# A nanobody against a histidine kinase dimerisation domain protein

The starting design is a nanobody of 123 residues with no reliably modelled position on its target, a bacterial protein containing a signal transduction histidine kinase dimerisation/phosphoacceptor domain.

Target sequence: MKNESTESGFDELMRLSRQFTRQQQEHTAKERQREEQGKKVQGVLQGLKELTVSMAIEQLKPVATPEIMRKVSALRGQKGTEDLRKLISNLAYDLEKNIDLISTSTPGMAPLTRSMKTLNILMDLYFSLH

Starting nanobody: QVQLQESGGGLVQAGGSLRLSCAASGRTSSLKIIGWFRQAPGKEREFVTAIRWSGGSTNYADSVKGRFTISRDNAKNTAYLQMNSLKPEDTAVYYCAGSEFYFMGNEQFYSYWGQGTQVTVSS

Modelled complex:
Amino acid sequence: MKNESTESGFDELMRLSRQFTRQQQEHTAKERQREEQGKKVQGVLQGLKELTVSMAIEQLKPVATPEIMRKVSALRGQKGTEDLRKLISNLAYDLEKNIDLISTSTPGMAPLTRSMKTLNILMDLYFSLH
Amino acid sequence: QVQLQESGGGLVQAGGSLRLSCAASGRTSSLKIIGWFRQAPGKEREFVTAIRWSGGSTNYADSVKGRFTISRDNAKNTAYLQMNSLKPEDTAVYYCAGSEFYFMGNEQFYSYWGQGTQVTVSS
């Protein structure tokens, strides 16, 4: 058996224990630093989101209905990605139904054009936020 | 405003491949979608595929899924259609088209059209 290894084993354990403690402390410090950088990045990203929504609102004013304007304005500073996706889906569904009706004849292209421009702006906003 | 120019058409044997190009010039910042349509003799023009100009989202007709791939090179303002495993029924004039709207499959929303390039797939 290892008579000398009893003291060597204890020294090895102490060395490993100090090494592990040092690695643990370095890991924890790196975690705090990453968390602080993550918070700064999230603040910048939130500001860009709010600017992007504000720009979309200005683009929407000449073409969107008051109902759509209210729904988009409610996206500011909120977790509204799901609401935007639902708004887009509903508008796209209505447009598909109306295209068949309008394509048969009749003078209704201006409301269709406004709805298509509204959808473009909402889709651009969606892609900018994702 | 936007001009589209196709290239790359030709004659190929069944099972072969071709790559079509669609170069866009002019005010391309207004484009939302570039797409490909095709028209076989005696048939109506049909949707093949489209790609979102800025973000790369794609849509394919069922008849070409898994065989055709659309891509884009924004630096060159060019969209590409890679056609693999070609069949005689793929024989058609292929048109590049551009849209200012996100509706991909309906040709009435494409305002800009190239002159077409012939693809012929022999047995």

All structures and effects on binding described here are computed rather than measured. Residues are numbered sequentially along each chain, not by an antibody scheme. Each variant is made from, and compared with, the best design so far, called the baseline.

## The aromatic stretch of CDR3

F101W, in the binder's CDR3, is predicted to favor binding. The nanobody now takes up a defined position, with Trp101 lying against the target's Met116, Lys117 and Asn120. The indole ring is broader than the phenyl it replaces and probably covers more of this helix, including the nonpolar parts of the methionine and lysine side chains. This variant becomes the baseline.

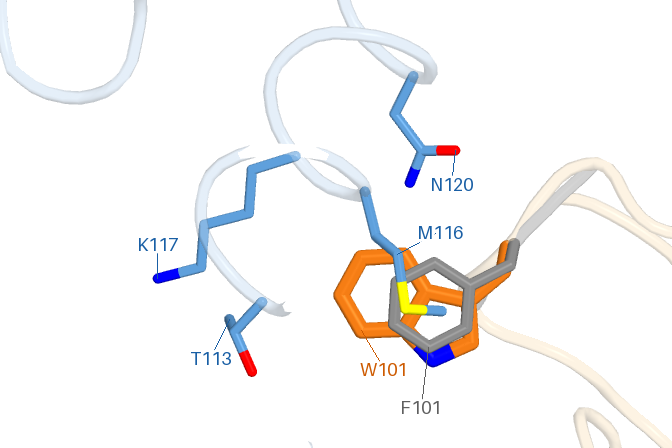
F101W beside target Met116, Lys117 and Asn120, with the old side chain gray, the new one orange and target residues blue. Each close-up shows one of several predicted models, with close polar atoms joined by dashes; the description keeps to bonds found in a majority of the models.

With F103L/G105Y in place, the binder is predicted to underperform the baseline. Its Phe103 sits against a hydrophobic patch formed by target Leu95, Met116 and Leu119, while its Gly105 has no lasting contact. The variant cannot be placed reliably. Leucine may fill the patch less well, or tyrosine may restrict a loop that needs glycine's flexibility; the pair does not distinguish these possibilities.

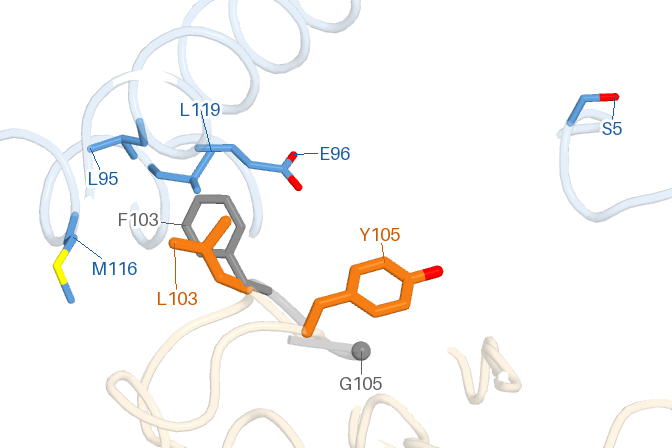
F103L/G105Y with target Leu95, Met116 and Leu119.

Y102W weakens predicted affinity. The binder's Tyr102 rests on target Asn120, Met123, Asp124 and Phe127 and forms a hydrogen bond to Asp124. With tryptophan, the modelled position becomes uncertain. The larger ring remains aromatic but has a different shape and no hydroxyl, so it probably cannot supply the same combination of fit and hydrogen bonding.

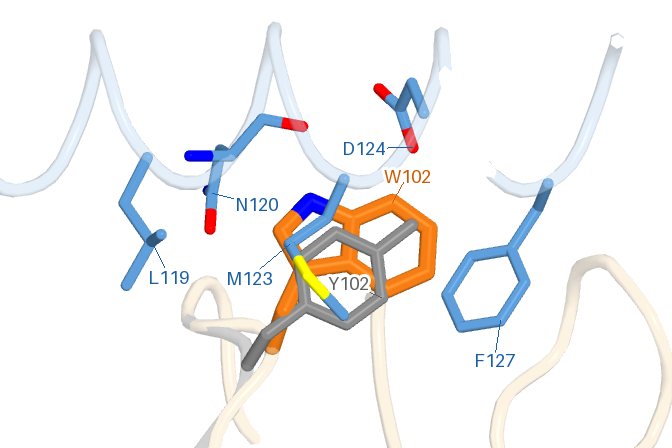
Y102W with target Asn120, Met123, Asp124 and Phe127.

## Around target Met123, Asp124 and Phe127

Where R52Y is made in CDR2, predicted affinity climbs. The binder's Arg52 contacts only target Phe127, whereas Tyr52 reaches both Phe127 and Met123. An aromatic ring plausibly suits these nonpolar neighbors better than a flexible, charged side chain. The nanobody also shifts, bringing its Phe103 against target Ile99, so some of the benefit may arise there. Tyr52 joins the baseline.

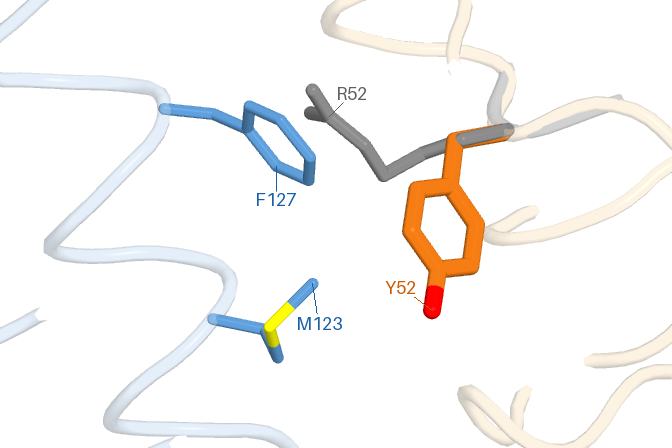
R52Y with target Met123 and Phe127.

Y102R is predicted to disfavor binding strongly. In the baseline, the binder's Tyr102 contacts target Asn120, Met123 and Phe127, with a hydrogen bond to Asp124 and another from its backbone to Asn120. Arginine could in principle pair with the aspartate, yet the variant has no dependable placement. A complementary charge apparently cannot substitute for the fitted phenol ring.

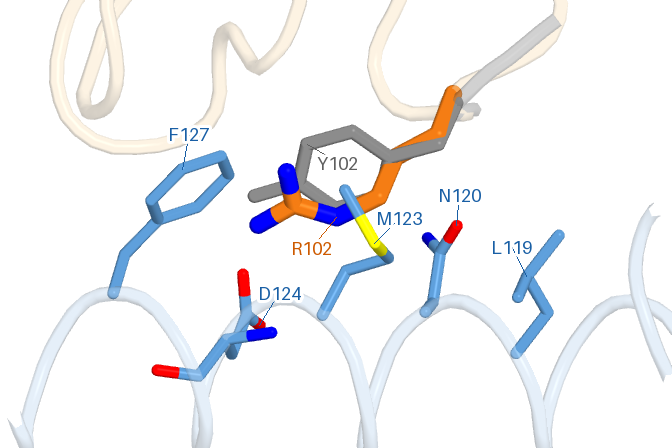
Y102R with target Asn120, Met123, Asp124 and Phe127.

With K32R/Q108K, the binder is expected to outbind the baseline. In CDR1, Arg32 keeps the salt bridge that Lys32 makes with target Asp124 and adds contact with Asn120. In CDR3, Gln108 has no consistent partner, but Lys108 forms a hydrogen bond to the backbone of target Ile102, in a loop. Each replacement adds an interaction, so either could account for the gain. Both are carried forward.

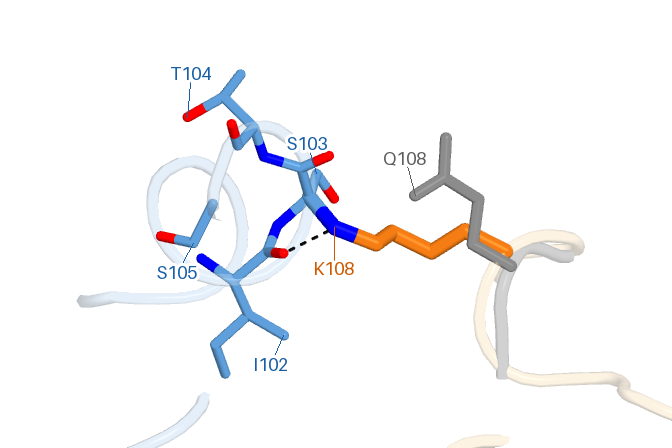
Q108K beside the target loop from Ile102 to Ser105.

## The hydrophobic surface around target Ile99 and Met116

F109N lowers predicted affinity. The binder's Phe109 lies against target Ile99, Ile102 and Met116, whereas Asn109 only grazes the two isoleucines and no longer reaches the methionine. A short, polar amide probably leaves this nonpolar surface poorly covered.

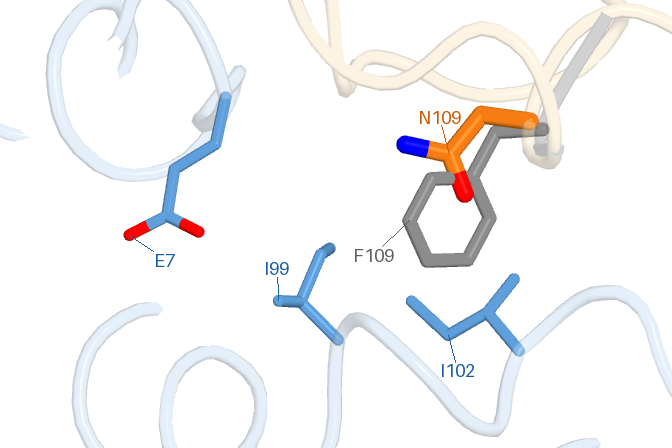
F109N with target Ile99 and Ile102.

Where F103P is made, predicted affinity falls sharply. The binder's Phe103 spans target Leu95, Ile99, Met116 and Leu119; Pro103 keeps only Leu119 and picks up Glu96. The nanobody shifts, and the hydrogen bond from its Tyr102 backbone to target Asn120 reappears, without making up the loss. Proline probably lacks the reach to fill the patch, and it may also constrain the loop.

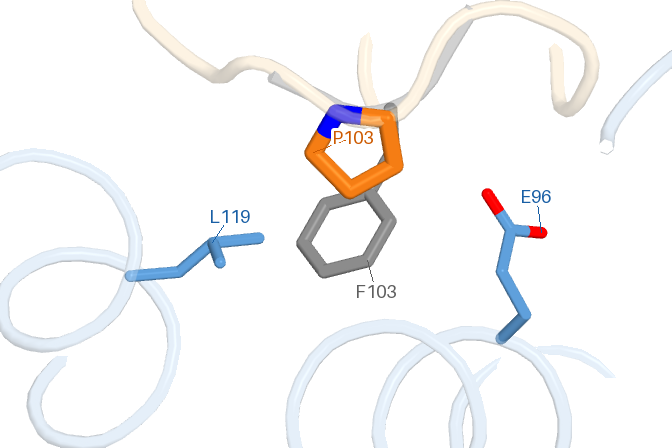
F103P with target Glu96 and Leu119.

Y52L/F109W is predicted to disfavor binding. The binder's Leu52 loses tyrosine's contact with target Met123 and only brushes Phe127. Trp109 meets the same target residues as Phe109: Ile99, Ile102 and Met116. The contacts point toward position 52 as the cause, although a cost from the bulkier tryptophan cannot be excluded.

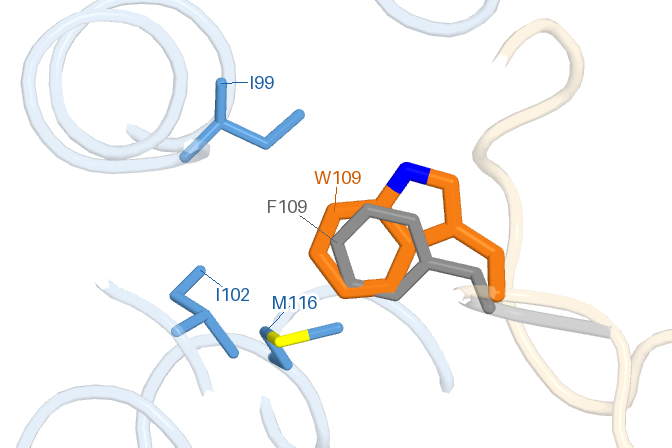
F109W with target Ile99, Ile102 and Met116.

## The CDR2 edge and the CDR3 core

With S54R/G55P, the binder appears in the model to underperform the baseline. Its Ser54 rests against target Phe127, while Arg54 only skims Phe127 and Ser128. Pro55, conversely, makes fuller contact with Phe127 than Gly55 does. This exchange does not clearly explain the decline, though proline may strain a turn that glycine accommodates easily.

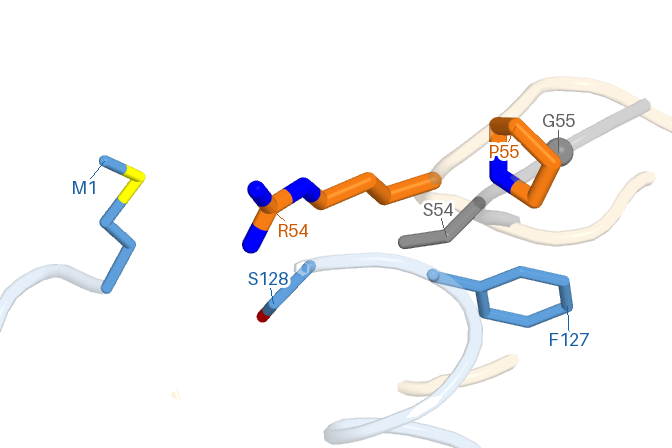
S54R/G55P with target Phe127 and Ser128.

S54R/F103P also weakens predicted affinity. Here the binder's Arg54 keeps the contact with target Phe127 and adds a hydrogen bond to Ser128. The nanobody shifts, and Pro103 again gives up target Leu95, Ile99 and Met116, touching Glu96 and Leu119. The decline is smaller than with F103P alone, so Arg54 may compensate in part, but not enough to replace the phenyl ring.

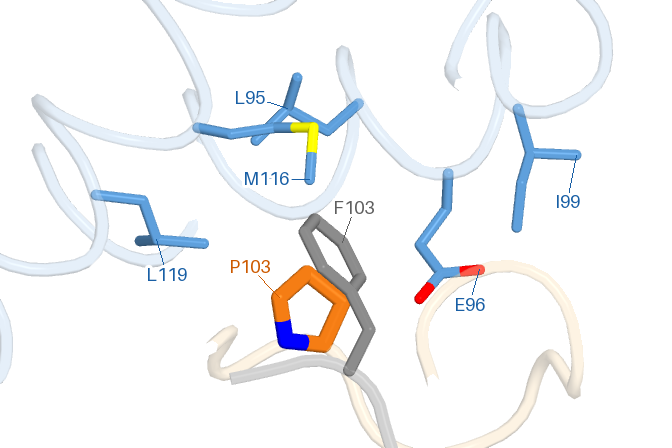
F103P with target Leu95, Glu96, Ile99, Met116 and Leu119.

## Around target Ile99 and Asp100

Where N106K/F109L is made, predicted affinity rises. The binder's Asn106 scarcely reaches target Ile99, but Lys106 lays its chain against that residue and forms a salt bridge with Asp100. Leu109 retains target Ile99 and Met116 while releasing Ile102. The nanobody shifts, and its Phe103 gains contact with target Glu96. The salt bridge is an attractive explanation, although the two replacements are not separated here. Both enter the baseline.

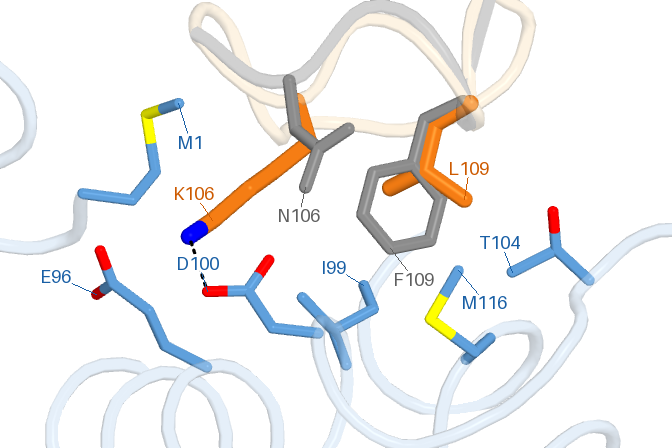
N106K/F109L with target Ile99, Asp100 and Met116.

N59Y/K106N is predicted to disfavor binding. Binder position 59, in CDR2, has no persistent target contact with either side chain. Returning to Asn106 removes the salt bridge and leaves only glancing contact with target Ile99 and Asp100. As the nanobody shifts, its Lys108 also loses a hydrogen bond to the backbone of target Ile99. This supports a role for Lys106, though Tyr59 could have an indirect effect.

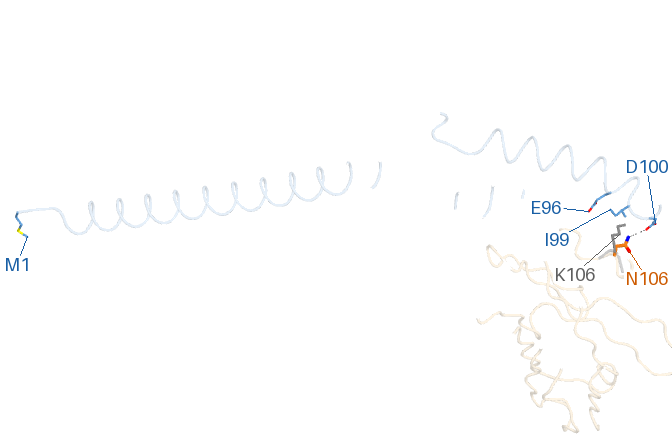
K106N with target Glu96, Ile99 and Asp100.

## Binder position 102 and its surroundings

With Y52H/Y102K, the binder is predicted to fall far below the baseline. Its two tyrosines both lie against target Met123 and Phe127, and Tyr102 also contacts Asn120 and bonds to Asp124. The variant has no trustworthy placement. Histidine is smaller and more polar than tyrosine, and lysine has no ring, so their shared nonpolar surface is probably left poorly covered.

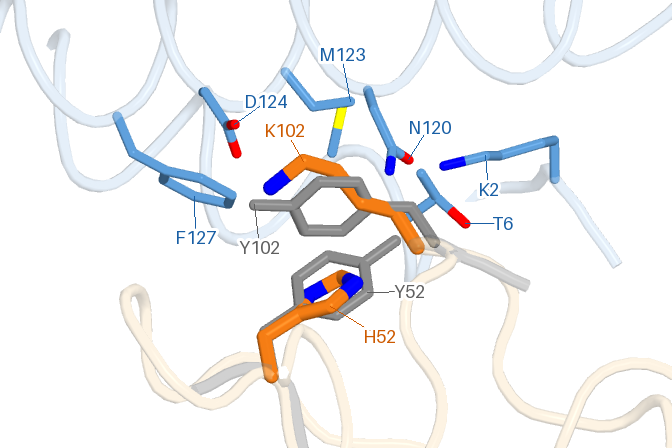
Y52H/Y102K with target Asn120, Met123, Asp124 and Phe127.

Y102I/L109K greatly weakens predicted affinity. Isoleucine at binder position 102 is hydrophobic, but its side chain cannot form a hydrogen bond to target Asp124. Lys109 puts a charge where leucine meets target Ile99 and Met116. The model no longer settles on a position for the nanobody, and either replacement could be responsible.

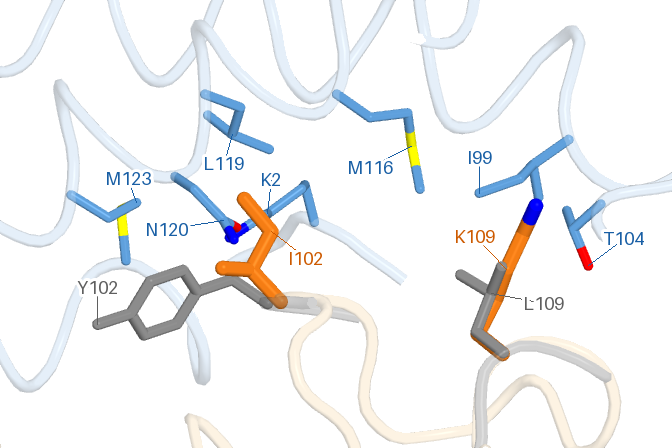
Y102I/L109K with target Ile99, Met116, Asn120 and Met123.

Where R32S/Y102L is made, predicted affinity drops steeply. In the baseline, the binder's Arg32 and Tyr102 both engage target Asp124, through a salt bridge and a hydrogen bond respectively. Serine is short and uncharged, leucine is nonpolar, and the complex becomes uncertain. Losing both partners of the aspartate is a plausible cause, but their shares are unknown.

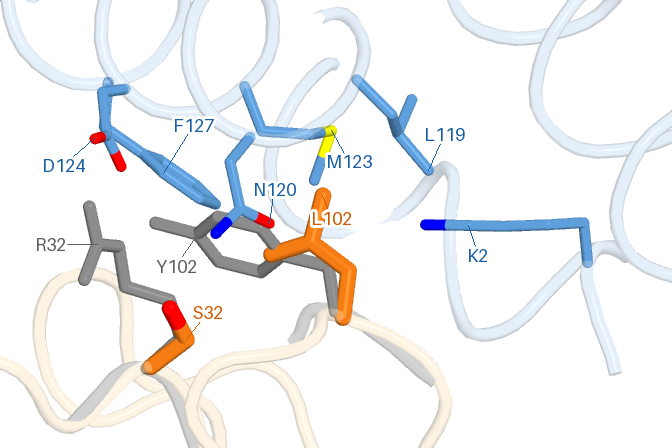
R32S/Y102L with target Asn120, Met123, Asp124 and Phe127.

Y102K/M104T is predicted to disfavor binding strongly. The binder's Met104 has no regular target contact, while Tyr102 contacts target Asn120, Met123 and Phe127 and bonds to Asp124. Again the variant cannot be placed with confidence. Loss of the tyrosine is the likelier cause, given the result with arginine alone, although threonine might alter the loop.

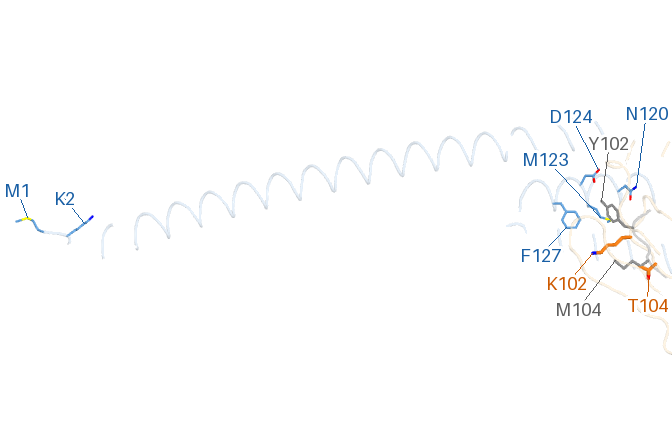
Y102K/M104T with target Asn120, Met123, Asp124 and Phe127.

## What the target asks of a binder

The best design overall carries K32R/R52Y/F101W/N106K/Q108K/F109L. Its predicted binding is far better than that of the starting nanobody, and its interface is modelled with moderate confidence.

Final nanobody: QVQLQESGGGLVQAGGSLRLSCAASGRTSSLRIIGWFRQAPGKEREFVTAIYWSGGSTNYADSVKGRFTISRDNAKNTAYLQMNSLKPEDTAVYYCAGSEWYFMGKEKLYSYWGQGTQVTVSS

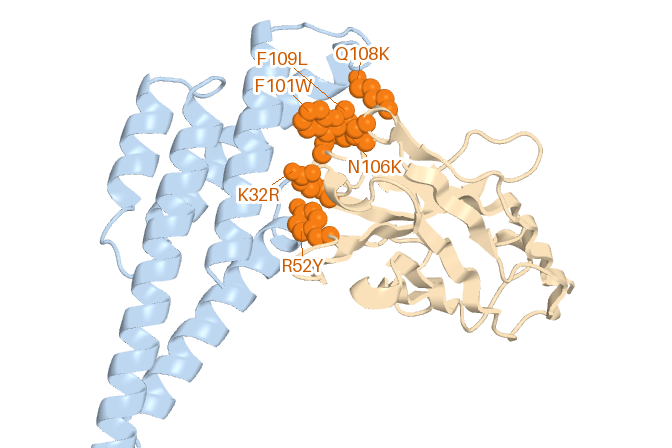
The final complex, with the target pale blue, the binder pale orange and side chains that differ from the start shown as orange spheres.

The predictions favor three consecutive aromatic residues in CDR3, laid across a largely helical surface. The binder's Trp101 covers target Met116, Lys117 and Asn120. Its Tyr102 fits against target Asn120, Met123 and Phe127 while bonding to Asp124, and every variant that replaces it fares worse. Its Phe103 occupies the target patch of Leu95, Ile99, Met116 and Leu119, beside Glu96.

On one flank, the predictions favor binder Tyr52 against target Met123 and Phe127, with the small Ser54 alongside. On the other, they favor a hydrophobic side chain at binder position 109, such as leucine or phenylalanine, against target Ile99 and Met116.

Polar contacts complete the modelled interface. Binder Arg32 pairs with target Asp124, and binder Lys106 with target Asp100. The binder's Lys108 bonds to the target backbone at Ile99, Asp100 and Ile102, and the backbone of its Glu100 bonds to target Asn120. Support for the basic residues comes from paired replacements and is therefore less direct.

The predictions argue against replacing the binder's Tyr102, even with a larger ring or a positive charge, against proline at its position 103, and against polar side chains at its position 109. They favor keeping the nonpolar patches covered and placing positive charges where they reach the target's aspartates without displacing a fitted ring.